The target is a periplasmic fimbrial chaperone from Salmonella enterica.

Target sequence: MDKTHPWQTKLTLTYQSDGVIFDNPTPFYLVISNAGSKENETASGFKNLLIAPREKVTSPIKGASLGSSPVVGYVDDYGGHRLLVFTCSGNTCKVNEEKTRDAEKKANK

Starting minibinder sequence: SKSELEKAKKYFRFFVELYKTDPKLYKKKVKELKEIIKKEENPIFRSLLGIVYYFVSQNKDFSEFEKILSNQ

Every structure and every shift in binding described here comes from calculation, not experiment.

Round 1 mutates the binder's serine 1 to tyrosine and arginine 46 to histidine. Predicted affinity is far lower than for the starting design, which remains the incumbent, the best design so far. Arg46 rests against target Tyr78, whereas His46 lies against target Met1 and Asp77. Position 1 also loses a faint contact with target Tyr29, so either mutation could be responsible.

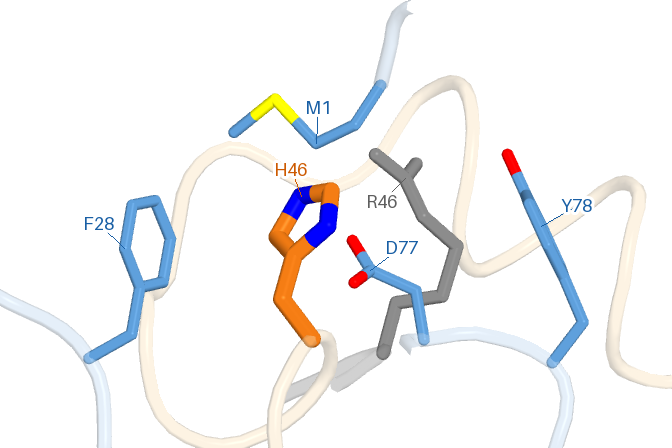
Arginine 46 to histidine, with the old side chain in gray, the new one in orange, and target Met1, Phe28, Asp77 and Tyr78 in blue. Only one of the repeated predictions is pictured each time, with dashes for its possible hydrogen bonds; some don't hold up in repeat predictions, and the text doesn't count them.

Round 2 changes tyrosine 54 to leucine and phenylalanine 55 to leucine. The calculation strongly disfavors the pair. In the incumbent, Tyr54 lies across target Val75, Gly79 and His81, and Phe55 meets target Val31. The variant cannot be placed reliably on the target, perhaps because leucines cannot cover the same surface as the rings.

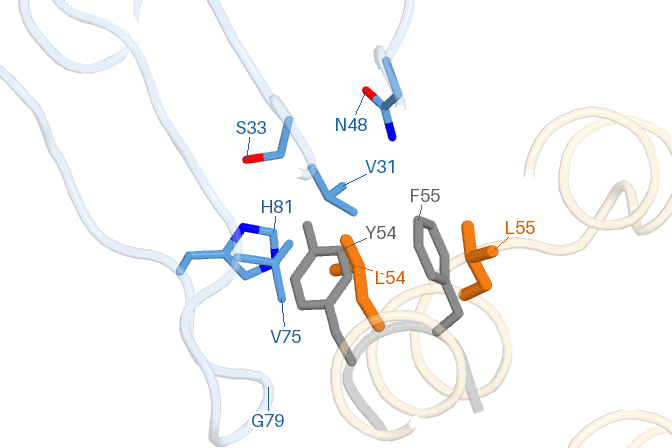
Tyrosine 54 and phenylalanine 55 to leucine, near target Val31, Val75, Gly79 and His81.

In round 3, lysine 2 to arginine and leucine 69 to valine leave predicted affinity essentially unchanged. Either basic side chain only grazes target Tyr29. Val69 sits against target Leu50 more fully than Leu69 does, but with no evident benefit, and the incumbent stays.

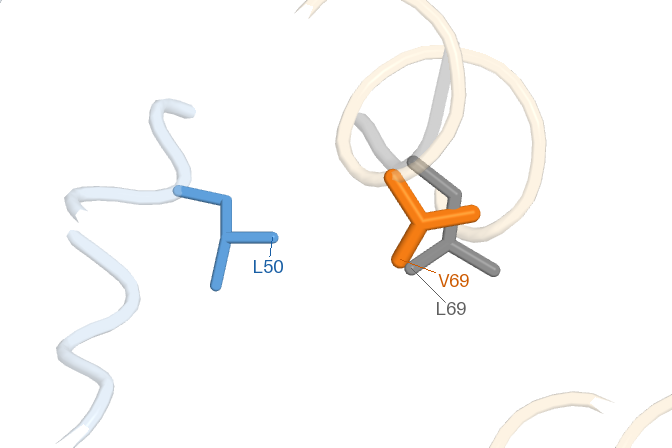
Leucine 69 to valine, beside target Leu50.

Round 4 pairs lysine 2 to asparagine with isoleucine 44 to serine, and the variant underperforms in silico. Position 2 gives up its slight contact with target Tyr29. Ser44 still touches target Phe28, though it offers that ring less nonpolar surface than isoleucine does. Either difference might contribute.

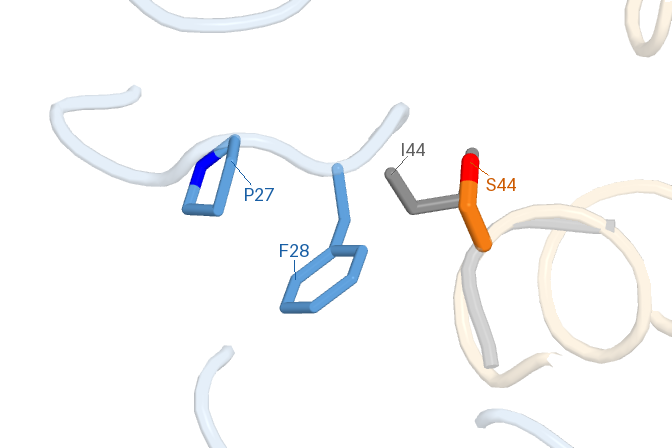
Isoleucine 44 to serine, beside target Pro27 and Phe28.

Round 5 combines isoleucine 44 to glutamate, isoleucine 51 to asparagine and isoleucine 68 to methionine. Together they are expected to enhance affinity, and all three enter the incumbent. Glu44 stays on target Phe28, while Asn51 keeps target Val31 but loses target Tyr29 and Val75. Met68 adds target Leu49 to the existing contacts with Asn48 and Leu50. Elsewhere, binder Ser47 now meets target Asp77, and binder Gln72 meets target Tyr29. The gain may reflect a resettling of the interface, and no single mutation can claim it.

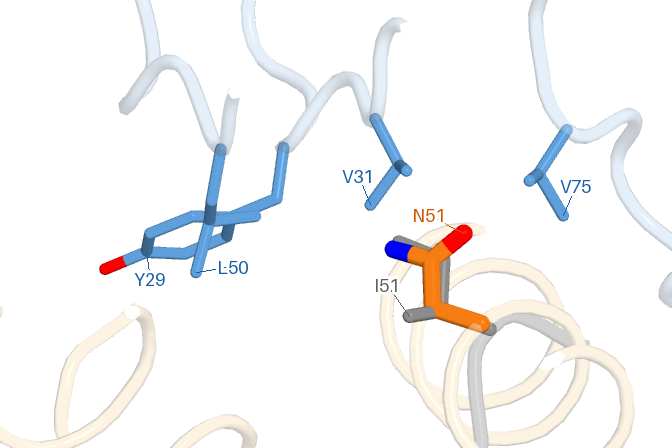
Isoleucine 51 to asparagine, among target Tyr29, Val31, Leu50 and Val75.

Round 6 takes proline 43 to arginine and methionine 68 to leucine. This design outperforms the incumbent in silico and replaces it. The contacts do not reveal why: position 43 still lies on target Phe28, and position 68 on target Asn48, Leu49 and Leu50. One possibility is that leucine, being less flexible than methionine, sacrifices less freedom on binding.

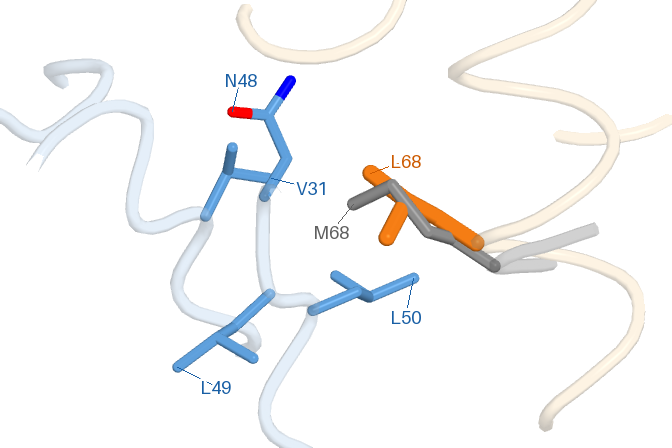
Methionine 68 to leucine, with target Val31, Asn48, Leu49 and Leu50.

Round 7 introduces leucine 48 to arginine and tyrosine 54 to aspartate. Predicted affinity is much lower, and no dependable binding geometry emerges. The incumbent sets Leu48 against target Tyr29, and Tyr54 against target Ser33, Val75, Gly79 and His81. Charged groups are costly to strip of water, which may make them poor substitutes at these packing sites.

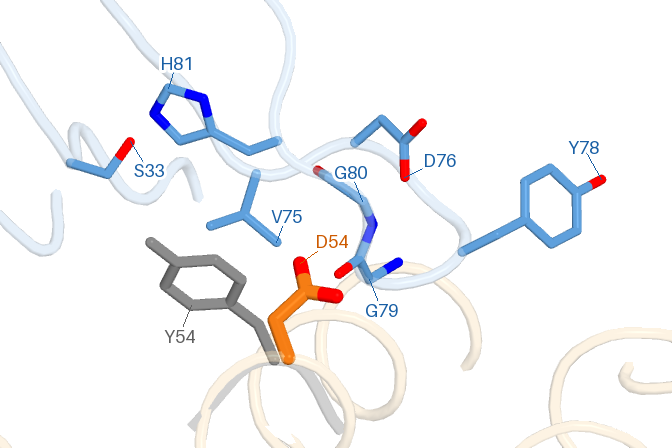
Tyrosine 54 to aspartate, with the variant laid onto the earlier design's pose, near target Ser33, Val75, Gly79 and His81.

Round 8 changes arginine 46 to phenylalanine, serine 47 to asparagine and asparagine 51 to arginine. The set is heavily disfavored by the calculation. The original residues touch target Tyr78, Asp77 and Val31, respectively. A long, charged arginine may fit badly against that valine, but the variant's placement is too uncertain to tell.

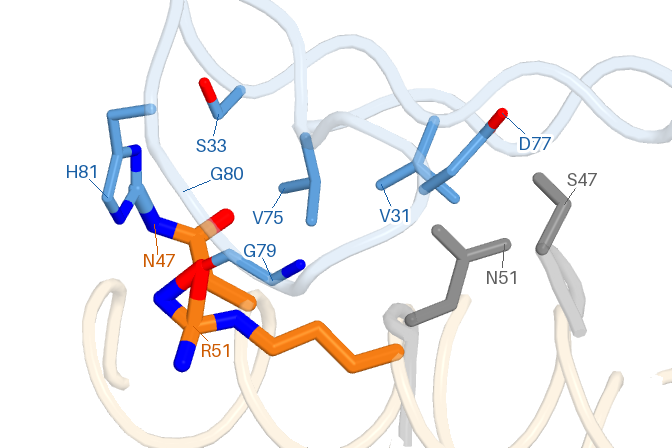
Asparagine 51 to arginine and serine 47 to asparagine, near target Val31, Ser33, Val75 and Asp77.

In round 9, serine 1 to isoleucine and lysine 2 to tryptophan are expected to reduce affinity sharply. The old residues brush target Tyr29, and the new ones find no lasting partner. Binder Arg43 even gains a salt bridge to target Asp77, so the contacts leave the size of the loss unexplained.

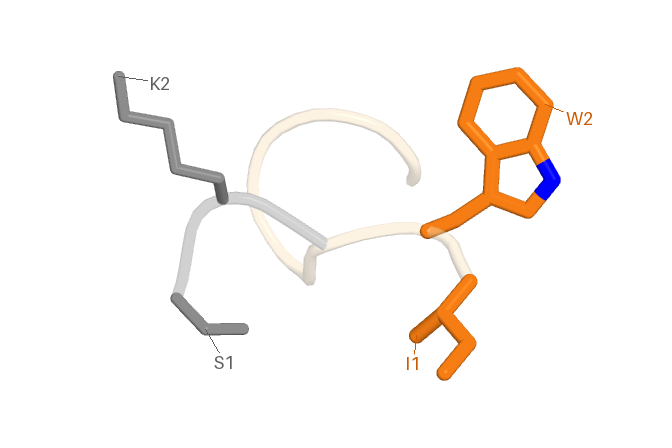
Serine 1 to isoleucine and lysine 2 to tryptophan, with the old binder laid onto the new pose and no target residue near enough to draw.

Round 10 tries leucine 5 to isoleucine, arginine 46 to lysine and glutamate 64 to serine. The variant underperforms badly in silico and has no well-defined position on the target. In the incumbent, these residues contact target Tyr29, Tyr78 and Asn48, in that order. Even conservative swaps alter shape: lysine keeps the charge but lacks arginine's flat guanidinium group, which may matter beside a tyrosine ring.

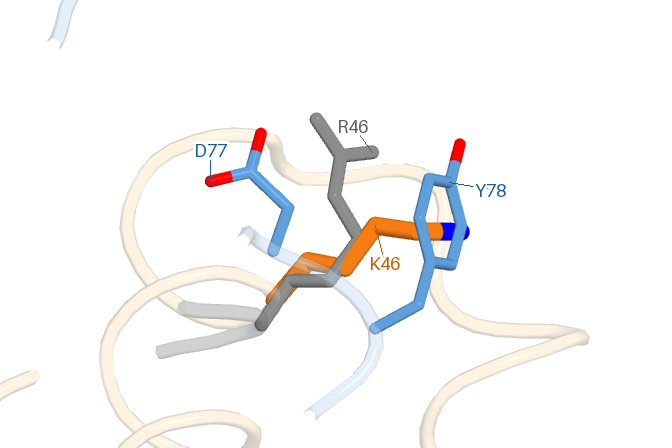
Arginine 46 to lysine, beside target Asp77 and Tyr78.

Round 11 mutates tyrosine 11 to glutamate and serine 47 to isoleucine. Predicted affinity is higher, and both mutations are carried forward. Position 11 has no stable target contact before or after. Ser47 touches only target Asp77, whereas Ile47 also reaches target Trp7 and Phe28. In addition, binder Phe55 now meets target Asn48, and binder Glu64 hydrogen bonds to that residue's backbone. Nonpolar packing against the aromatic rings is a plausible source of the gain, although Ile47 is not tested alone.

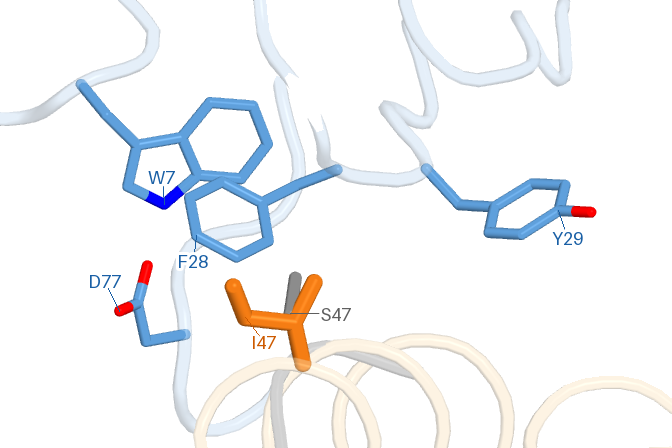
Serine 47 to isoleucine, among target Trp7, Phe28, Tyr29 and Asp77.

Round 12 brings together leucine 5 to valine, arginine 43 to tryptophan and leucine 48 to phenylalanine. The calculation disfavors them by a wide margin and yields no trustworthy complex. Both incumbent leucines lean on target Tyr29, while Arg43 lies on target Phe28 and forms a salt bridge with target Asp77. Tryptophan cannot supply that charge, and resizing the leucines may spoil their fit.

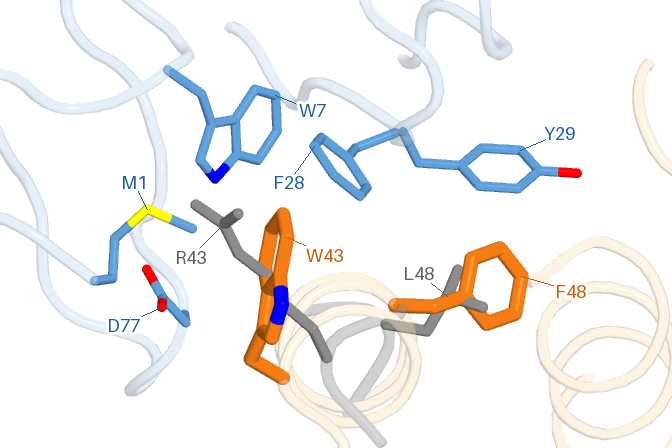
Arginine 43 to tryptophan and leucine 48 to phenylalanine, near target Trp7, Phe28, Tyr29 and Asp77.

With isoleucine 37 to aspartate, leucine 48 to phenylalanine and tyrosine 53 to methionine, round 13 gives far lower predicted affinity. The replaced residues sit against target Tyr78, Tyr29 and Gly79, respectively, and the new contacts cannot be assigned with confidence. An acid may suit the target's Tyr78 poorly. Phe48 is also suspect after the previous round, though never isolated.

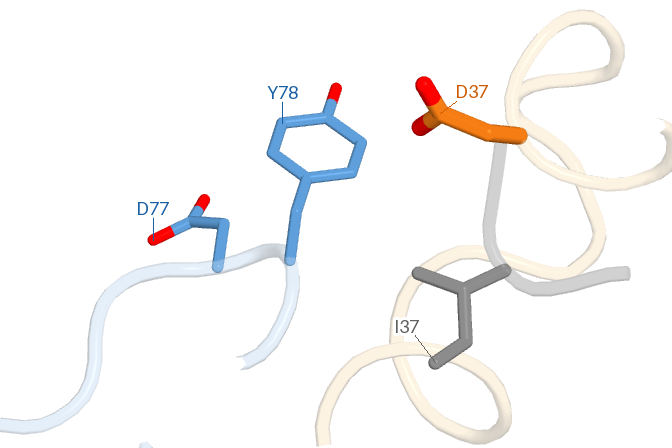
Isoleucine 37 to aspartate, with the variant laid onto the earlier design's pose, beside target Asp77 and Tyr78.

Round 14 changes asparagine 51 to aspartate and glutamine 72 to asparagine, which is expected to reduce affinity. Asp51 keeps the contact with target Val31 but puts a charge beside a nonpolar group. Asn72 still touches target Leu50, yet loses glutamine's hydrogen bond to that residue's backbone and its contact with target Tyr29, probably because it is shorter.

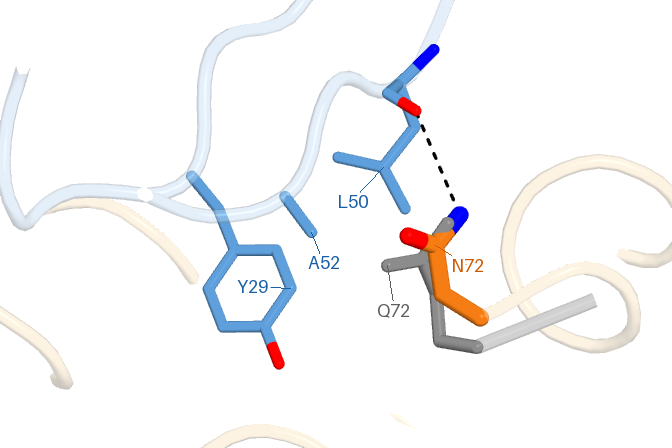
Glutamine 72 to asparagine, with target Tyr29, Leu50 and Ala52.

Round 15 tests isoleucine 37 to glutamate and tyrosine 54 to isoleucine. This design greatly underperforms in silico, and how it would dock is unclear. The incumbent's Ile37 meets target Tyr78, and its Tyr54 spans target Ser33, Val75 and Gly79. The result echoes earlier rounds that put an acid at 37 or remove the ring at 54.

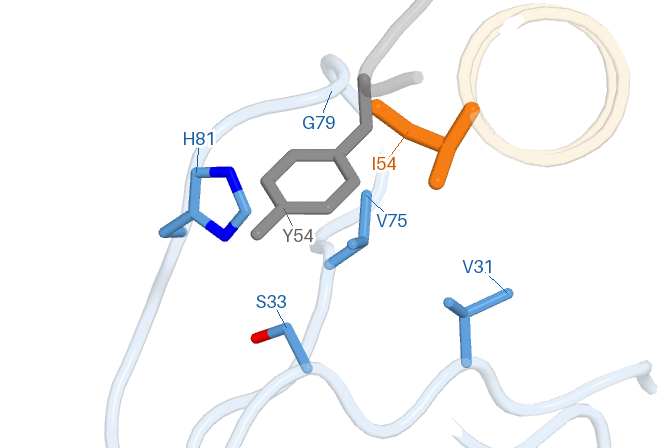
Tyrosine 54 to isoleucine, near target Val31, Ser33, Val75, Gly79 and His81.

Round 16 takes leucine 68 to serine and glutamine 72 to arginine. Predicted affinity is far lower. Ser68 retains target Leu50 but not Asn48 or Leu49, and Arg72 only skims target Tyr29, without glutamine's backbone hydrogen bond. Binder Phe65 and Leu69 now touch target Leu50, but binder Glu64 loses its hydrogen bonds to target Asn48, and binder Tyr54 leaves target Gly79. The disruption thus appears to spread beyond the mutated sites.

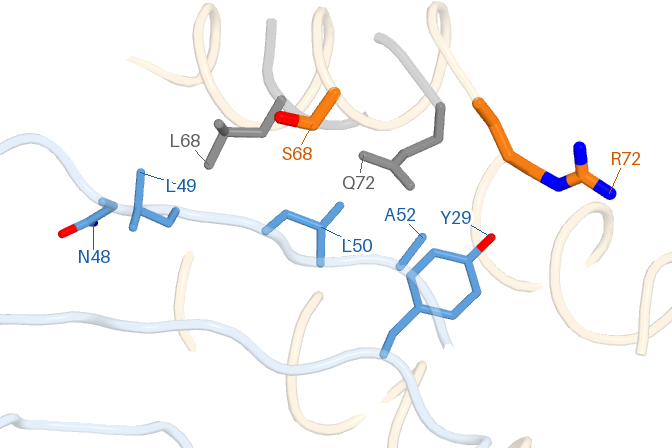
Glutamine 72 to arginine and leucine 68 to serine, with target Tyr29, Asn48, Leu49 and Leu50.

The best design overall is the incumbent from round 11, with far higher predicted affinity than the start. Its new residues are Glu11, Arg43, Glu44, Ile47, Asn51 and Leu68.

Final sequence: SKSELEKAKKEFRFFVELYKTDPKLYKKKVKELKEIIKKEENREFRILLGNVYYFVSQNKDFSEFEKLLSNQ

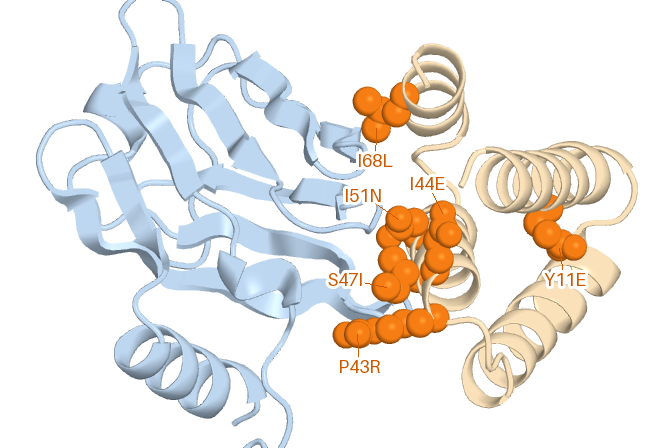
The final complex, with the target in pale blue, the binder in pale orange and the side chains that differ from the start as orange spheres.

Against this target, the predictions favor a binder that covers the aromatic residues with aliphatic side chains and arginines. Binder Ile47 meets target Trp7 and Phe28, binder Leu5 and Leu48 meet target Tyr29, and binder Ile37 and Arg46 meet target Tyr78. Binder Arg43 combines contact with target Phe28 and a salt bridge to target Asp77.

Over the target's strands, the calculations prefer aromatic rings at binder positions 54 and 55, neutral asparagine at 51, and leucine at 68 against target Asn48, Leu49 and Leu50. They also favor polar side chains long enough to hydrogen bond, from binder Glu64 to target Asn48 and from binder Gln72 to the backbone of target Leu50.

Disfavored designs carry acids at binder position 37, charges at 51, replacements for Arg46, Leu48 or Tyr54, serine at 68, asparagine or arginine at 72, or bulky nonpolar or aromatic residues at the amino terminus. Because every round changes several residues together, each preference is an inference from combinations.